Student: The target is an RNA polymerase sigma subunit from Actinomycetes, possibly just one domain of it, and the binder is a 91-residue minibinder.

Target: MDEAVLVMQARDGDQRAFADLVNGHRNQIWAVCLQICGNQHDAEDALQATLLAAWRNLDKFRGEARFSTWMHRIAANNALALIRKRKANTTLTDFSDPEAPVTLDADDSAPRFDEQIALRDQLREALQQLSDDIREAVVLREFGDFSYADIAEHQGVGVQTVKSRLNRGRTQLAQYLRAHTTVES

Starting design: SKTKKQKMAERIKAVLDSDDPESKLVKEILLSIYARYAKSKGIVSSSSVSLSSLSSYISKLADDDDIDEKSYQFLQILAQIIRILLRPPPQ

Structure prediction before any mutation:
Amino acid sequence: MDEAVLVMQARDGDQRAFADLVNGHRNQIWAVCLQICGNQHDAEDALQATLLAAWRNLDKFRGEARFSTWMHRIAANNALALIRKRKANTTLTDFSDPEAPVTLDADDSAPRFDEQIALRDQLREALQQLSDDIREAVVLREFGDFSYADIAEHQGVGVQTVKSRLNRGRTQLAQYLRAHTTVES
Amino acid sequence: SKTKKQKMAERIKAVLDSDDPESKLVKEILLSIYARYAKSKGIVSSSSVSLSSLSSYISKLADDDDIDEKSYQFLQILAQIIRILLRPPPQ
Repeated sequence: MDEAVLVMQARDGDQRAFADLVNGHRNQIWAVCLQICGNQHDAEDALQATLLAAWRNLDKFRGEARFSTWMHRIAANNALALIRKRKANTTLTDFSDPEAPVTLDADDSAPRFDEQIALRDQLREALQQLSDDIREAVVLREFGDFSYADIAEHQGVGVQTVKSRLNRGRTQLAQYLRAHTTVES
Repeated sequence: SKTKKQKMAERIKAVLDSDDPESKLVKEILLSIYARYAKSKGIVSSSSVSLSSLSSYISKLADDDDIDEKSYQFLQILAQIIRILLRPPPQ
């Protein structure tokens, strides 16, 4: 089915057309949610919120951008809102126990065929080291294929600020990945 | 009519072959990732990996018509790191 036809049908209230349209974009939206949120549970919540918001606001999609771009804006907003709510709660009621460190003696049974998942986790963790605005810019650029202008419009800043965020993000990511891939043997 | 896999492999090999100073840190990161991946796949010990062995492995994956999902995901991760760290400005 042509995506443009599905968008038109969904804008007219066709719930099946919307479901088909969403299924075509679900994996891409999930990737944006996951990389901004940094964990699966928050990403699932952000994804569900994104799909609901897209349905509620589909009549406002004017086709000035690609549908995927419009969806990724919604996803980034929902993911960041959820993360910022989490940070506010953690600051107020942080129950982390500094006396119970994450064990350093990794169970030998853990590094089997899960190493591929661990590599993806390292990239996701590296992205989590970035400030929220820098992480959003990097994720939208890489996973959402946003132009600098699209990111600038989304973040409410000038293109020069977006270029600075991306450059700083790349530098911080490279430093983190080097330190954490070379330390792990 | 190159496949998506072949395009990723070409991009990765171009970075591995590059003498640009900007690529040096990225190559170190890619090699470290390969060392862990190769160990988990049972290909080689992590102490025997090199840029030439990585380049050869990438070529092998590109030429193989039917690689498994884990090997395809390895290519995706390397290509993704390259895009994030070395992506040129839009034209």

How does the binder sit?

Tutor: All structures and binding effects here are model predictions, and experiments might show otherwise. The binder leans on the target with its second and fourth helices. Its Ile29, Ile33, Ile77, Ile84 and Leu85 cover a nonpolar surface that includes the target's Leu119, Leu123, Leu173, Ala174 and Leu177. Around that patch, the binder's Glu28, Arg36 and Arg83 form salt bridges with the target's Arg178, Glu115 and Glu142, respectively. The starting design is our first template, the best design so far, against which a step is judged.

Student: What does Ser32Thr do?

Tutor: It is expected to hurt. Ser32, in the second helix, rests against the target's Thr181. With threonine there is no reliable prediction of how the binder sits, so any explanation is tentative. The extra methyl group may crowd the site, and branching close to the backbone suits helices poorly.

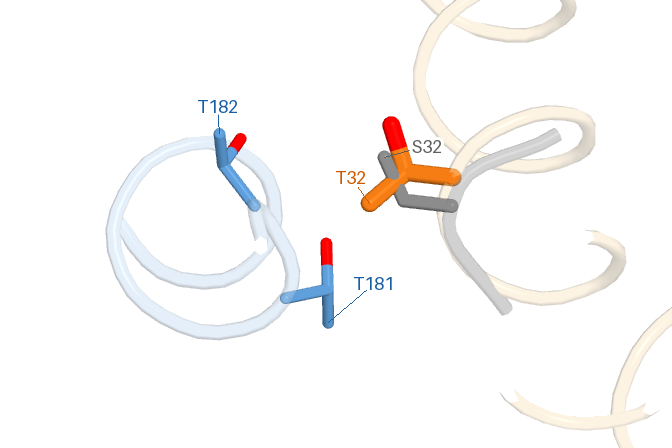
Ser32Thr near the target's Thr181 and Thr182, with the old side chain gray, the new one orange and target residues blue. Dashes in these pictures mark polar contacts in a single prediction; the description keeps to bonds found in a majority of the models.

Student: And Arg87His?

Tutor: It ranks about the same, so the template stays. Arg87, in the loop after the fourth helix, pairs with the target's Asp145 but also lies near the like-charged Arg141. Histidine gives up both for a hydrogen bond to Arg141, and the gains and losses may cancel.

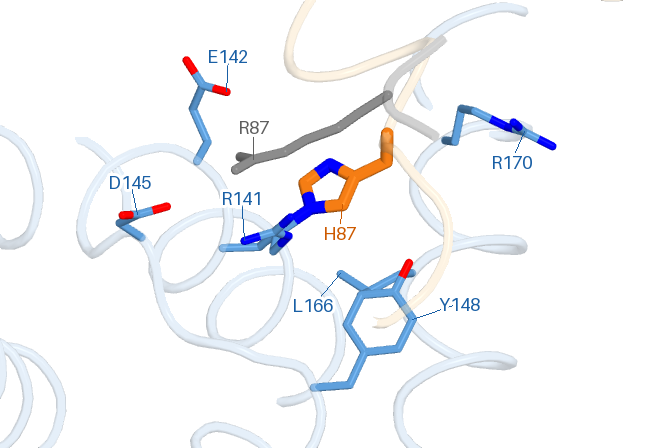
Arg87His with the target's Arg141, Glu142 and Asp145.

Student: How does Gln73Ser fare?

Tutor: Predicted affinity is essentially unchanged, and the mutation is not kept. Gln73, in the fourth helix, lies against the target's Gln116 and Arg120. Serine still reaches Gln116 and hydrogen-bonds to Arg120, apparently an even trade.

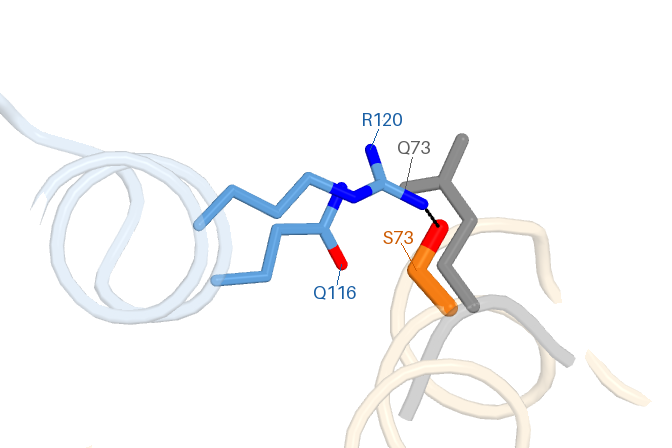
Gln73Ser with the target's Gln116 and Arg120.

Student: What about Ser32Ile/Phe74Met?

Tutor: The pair ranks far worse. In the template, Ser32 meets the target's Thr181, while Phe74, in the fourth helix, only grazes Gln116. The mutant's placement is too uncertain to read contacts from. Isoleucine is branched like threonine, which makes it a suspect, but neither mutation can be blamed separately.

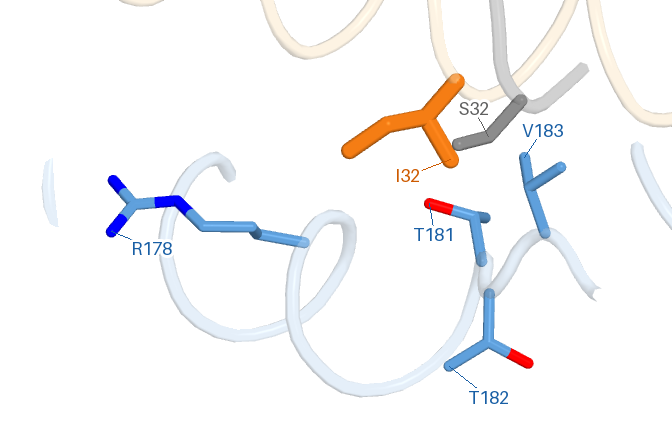
Ser32Ile with the target's Arg178, Thr181, Thr182 and Val183.

Student: What happens with Lys70Ser?

Tutor: The modelled interface improves, and this becomes the template. Lys70, in the fourth helix, lay against the target's Gln116. Serine scarcely reaches that residue, and the binder's Gln73 also loses touch with Arg120. Those losses don't explain the gain, though a long, flexible, charged side chain may have cost more to hold there than it returned.

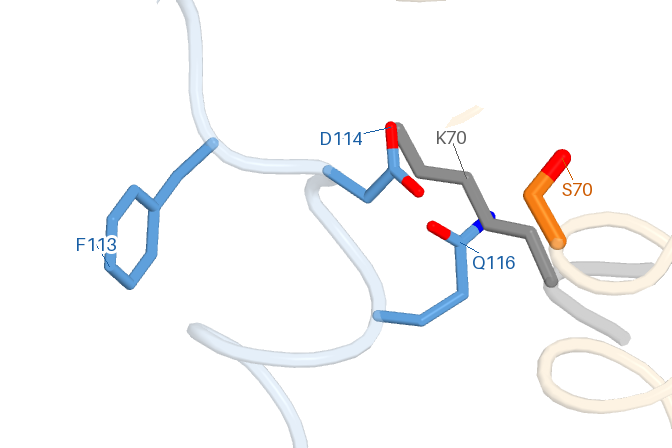
Lys70Ser with the target's Phe113, Asp114 and Gln116.

Student: And Glu28Arg?

Tutor: It is expected to reduce affinity sharply. Glu28, in the second helix, forms a salt bridge with the target's Arg178, and the mutation puts two positive charges side by side instead. The binder's Tyr37 picks up Leu119, but Ile29 loses Ala174, Ile77 loses Gln116, and Arg36 loses its hydrogen bond to Gln122. Repulsion plausibly unsettles the wider interface.

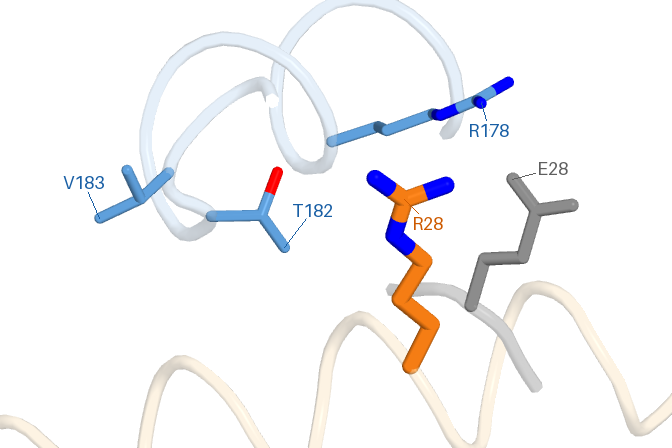
Glu28Arg with the target's Arg178, Thr182 and Val183.

Student: What comes of Pro21Glu/Leu25Thr?

Tutor: Together they are expected to help, and both enter the template. Position 21, in the second helix, makes no lasting contact with the target as proline or glutamate. Leu25 sat against the target's Ala174 and Arg178, which threonine only brushes. The contacts offer no explanation. Replacing proline might benefit the helix, but neither mutation is tested alone.

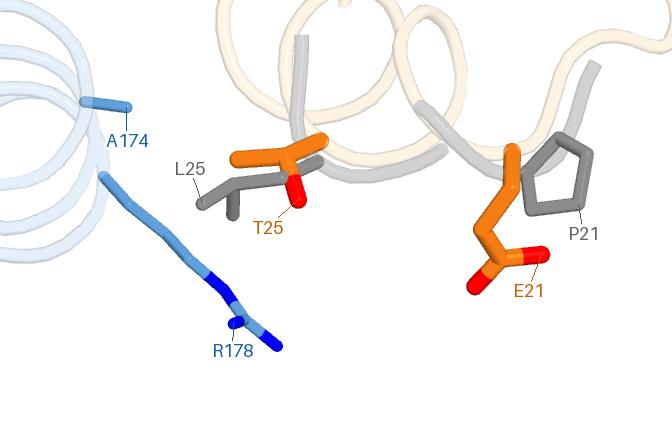
Pro21Glu/Leu25Thr with the target's Ala174 and Arg178.

Student: What does Ser32Ala do?

Tutor: It ranks worse. Alanine keeps the contact with the target's Thr181, and the binder's Ala35 even gains one with Val183. Since alanine is small and suits helices, crowding cannot be the whole story at position 32. Serine's hydroxyl may matter, although the contacts don't show how.

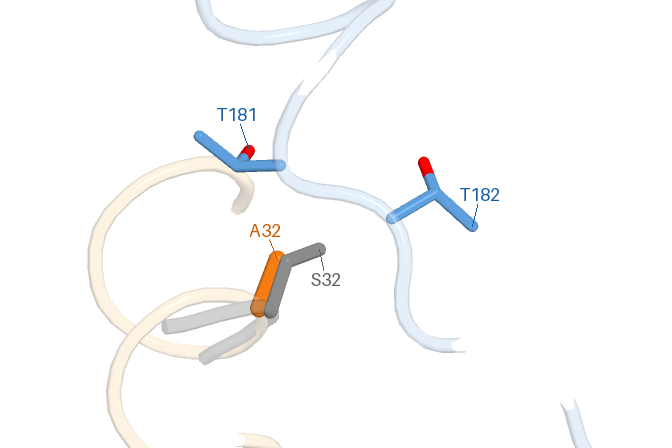
Ser32Ala with the target's Thr181 and Thr182.

Student: And Gln73Ser on the current template?

Tutor: Again it ranks about level and is left out. Serine keeps glutamine's contact with the target's Gln116 and adds a hydrogen bond to Arg120, while the binder's Ser70 loses a backbone hydrogen bond to Gln116. Either polar side chain seems acceptable here.

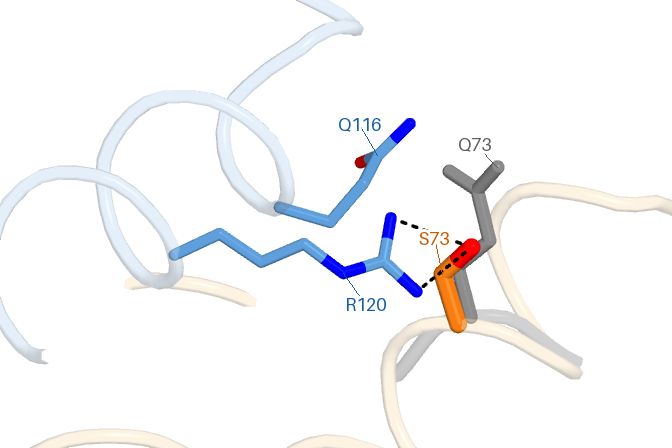
Gln73Ser with the target's Gln116 and Arg120.

Student: How about Ser32Phe?

Tutor: The modelled interface deteriorates badly. The ring still meets the target's Thr181, and the binder's Tyr37 gains Leu119, but Arg36 loses its salt bridge to Glu115 and Ser70 its backbone hydrogen bond to Gln116. The bulk may displace the helix. Taken with threonine and alanine, this suggests a site that wants both small size and a hydroxyl.

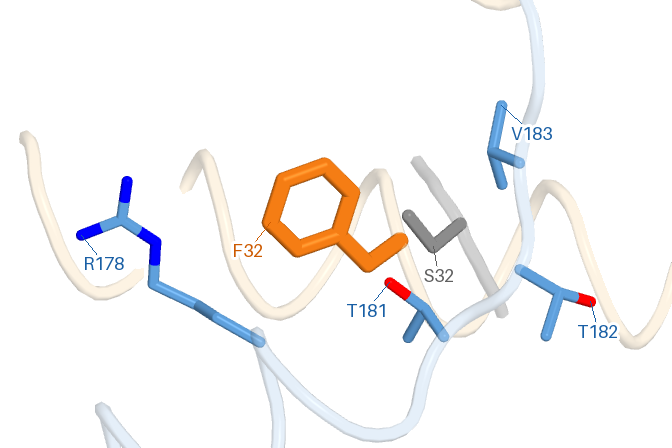
Ser32Phe with the target's Arg178, Thr181, Thr182 and Val183.

Student: What is the effect of Leu85Ile?

Tutor: It is expected to reduce affinity. Leu85, at the end of the fourth helix, nestles against the target's Leu173 and Ala174. Isoleucine keeps Ala174 but trades Leu173 for contact with Arg170, including a backbone hydrogen bond. The two side chains are isomers, so shape probably decides it, with leucine reaching the nonpolar patch better.

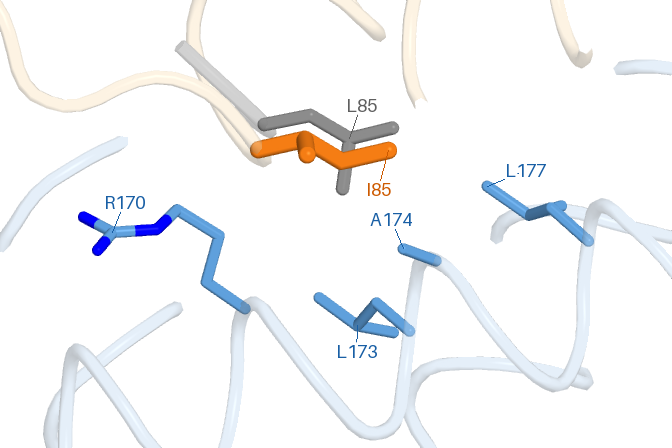
Leu85Ile with the target's Arg170, Leu173, Ala174 and Leu177.

Student: And Gln76Glu?

Tutor: This one is expected to hurt. Gln76, in the fourth helix, hydrogen-bonds to the target's Arg120. One might expect glutamate to make a salt bridge, but it holds no stable contact at all. The binder's Ala35 gains Val183, while Arg36 fits less closely against Glu115 and Ser70 loses its bond to Gln116. A nearby opposite charge does not guarantee a pairing.

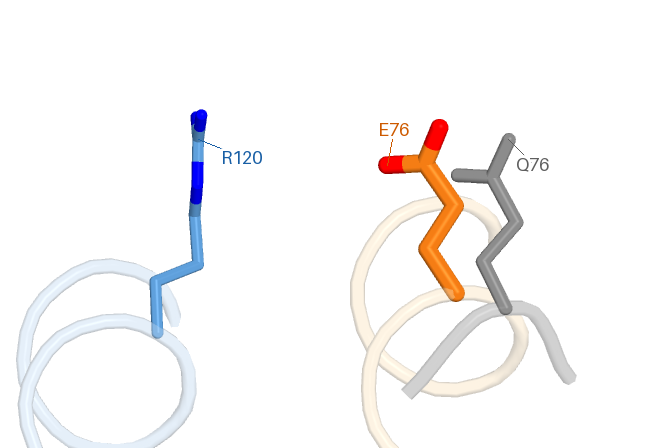
Gln76Glu with the target's Arg120.

Student: What about Arg83Val?

Tutor: It ranks much worse. In this template Arg83, in the fourth helix, only skims the target's Glu142, as does valine, so local contacts explain little. Elsewhere, the binder's Arg36 leaves Glu115 and bonds to the backbone of His180, and Ser70 loses its bond to Gln116. Losing a positive charge near Glu142 may matter, as may valine's poor fit in helices.

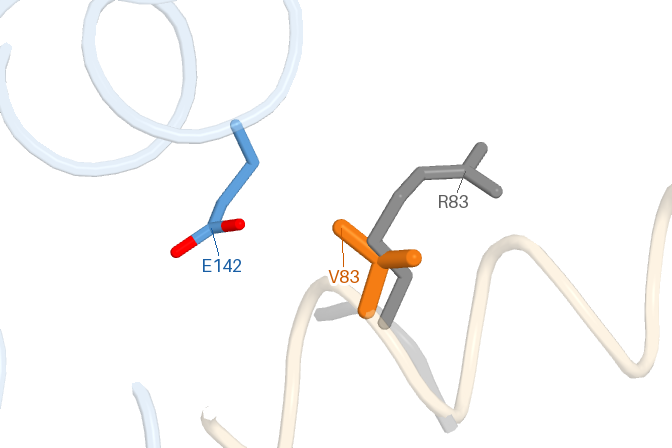
Arg83Val with the target's Glu142.

Student: How does Arg36Met turn out?

Tutor: It is expected to hurt a great deal. Arg36, in the second helix, forms a salt bridge with the target's Glu115 and a hydrogen bond with Gln122. Methionine can replace neither, and settles against Leu119 and Thr181 instead. The new nonpolar contact apparently falls well short of repaying the polar ones.

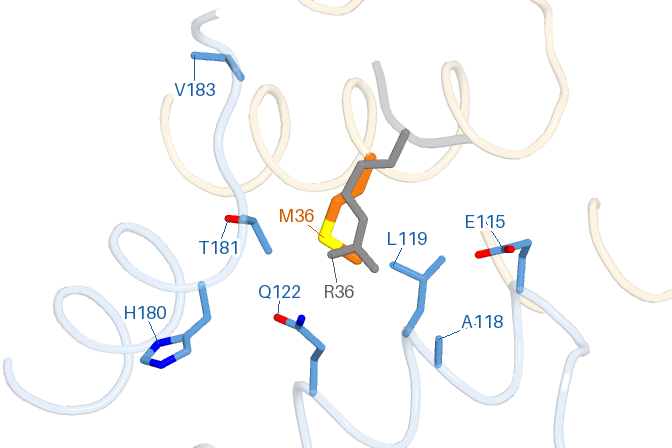
Arg36Met with the target's Glu115, Leu119, Gln122 and Thr181.

Student: And Ile77Leu?

Tutor: The modelled interface is about as good as before, so isoleucine stays. Ile77, in the fourth helix, touches the target's Gln116, Leu119 and Arg120, whereas leucine touches Leu119 and Leu123. The binder's Tyr37 takes over from Ile33 against Leu119, and Arg36 loses its salt bridge to Glu115. The new nonpolar fit may compensate, so losing that bridge does not always bring a penalty.

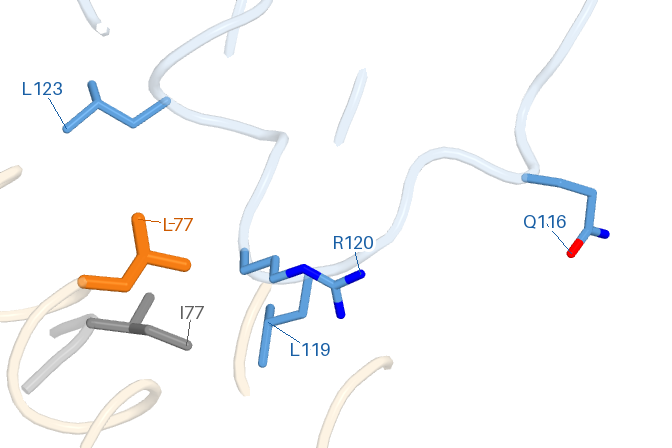
Ile77Leu with the target's Gln116, Leu119, Arg120 and Leu123.

Student: What does Phe74Val do?

Tutor: The modelled interface deteriorates. Phe74 hardly reaches the target's Gln116, and valine actually gains a contact with Leu119. However, the binder's Arg36 lets go of both Glu115 and Gln122, bonding to the backbone of His180 instead. The ring may help hold the binder's own helices in position, which would let it matter with little direct contact.

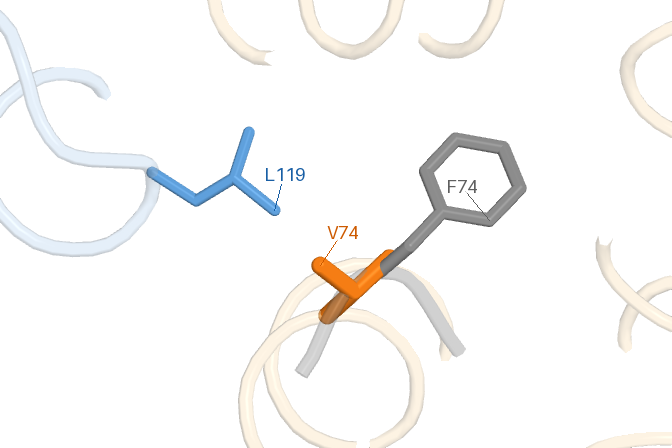
Phe74Val with the target's Leu119.

Student: What about Ile84Leu?

Tutor: It is expected to enhance affinity greatly, and it becomes the template. Ile84, in the fourth helix, lay against the target's Leu123 and Glu142, with a backbone hydrogen bond to Arg170. Leucine drops that bond, keeps the other contacts and reaches Leu173, while the binder's Ala35 gains Val183. That last contact also appeared in steps that ranked worse, so the likelier cause is leucine filling the space between Leu123 and Leu173. It echoes position 85, where touching Leu173 also outranked a backbone bond to Arg170.

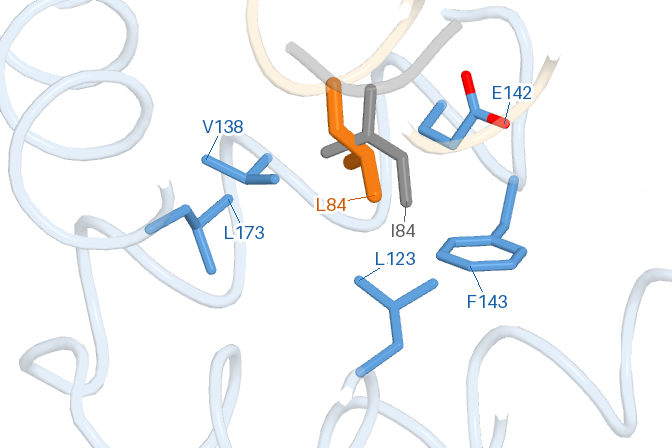
Ile84Leu with the target's Leu123, Val138, Glu142, Phe143 and Leu173.

Student: And Ile29Leu?

Tutor: It ranks far worse. Ile29, in the second helix, fits against the target's Ala174, Leu177 and Arg178. Leucine keeps only Leu177 of these and shifts toward Thr181, while the binder's Ser32 loses Thr181 and Ala35 loses Val183. The same swap as at position 84 has the opposite result, presumably because this hollow matches isoleucine's branching.

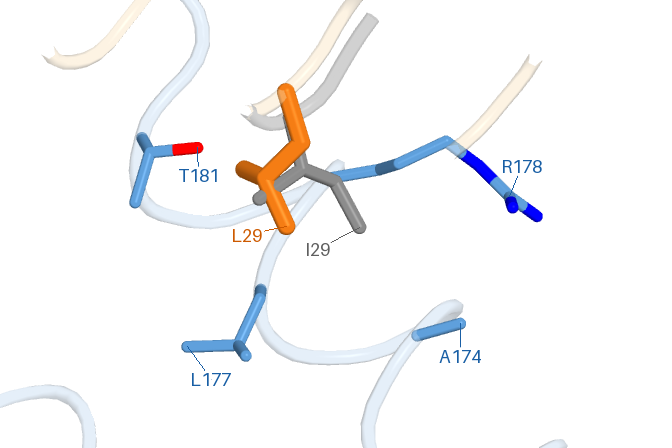
Ile29Leu with the target's Ala174, Leu177, Arg178 and Thr181.

Student: Which design comes out best overall?

Tutor: The one carrying Pro21Glu/Leu25Thr/Lys70Ser/Ile84Leu. It ranks far better than the start, and its interface is predicted with confidence.

Final design: SKTKKQKMAERIKAVLDSDDEESKTVKEILLSIYARYAKSKGIVSSSSVSLSSLSSYISKLADDDDIDESSYQFLQILAQIIRLLLRPPPQ

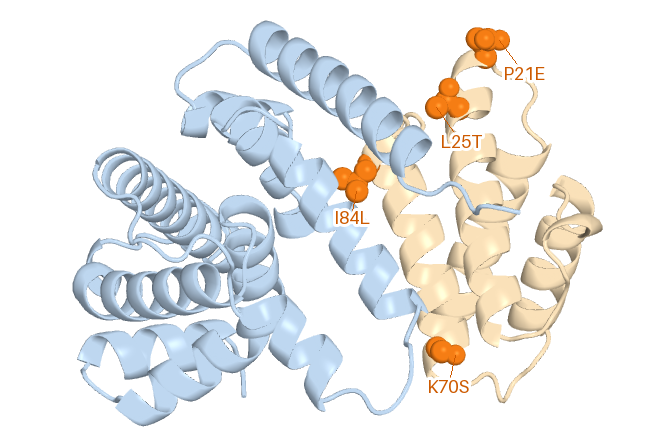
The whole final complex, with the target pale blue, the binder pale orange and the side chains that differ from the start as orange spheres.

Student: So what does this target want from a binder?

Tutor: The predictions favor a nonpolar core with carefully matched shapes: the binder's Ile29 against the target's Ala174 and Leu177, Leu84 and Leu85 against Leu173, and isoleucine or leucine at 77 against Leu119. Around it they favor complementary polar groups: Glu28 facing the target's Arg178, Arg36 facing Glu115 and Gln122, Arg83 near Glu142, and neutral Gln76 facing Arg120.

They also favor serine at binder positions 32 and 70, phenylalanine at 74, and Glu21 with Thr25 as a pair, while 73 and 87 tolerate the polar alternatives tried. They argue against a positive charge at 28, bulk at 32, nonpolar replacements for the arginines at 36 and 83, and treating leucine and isoleucine as interchangeable at 29, 84 or 85.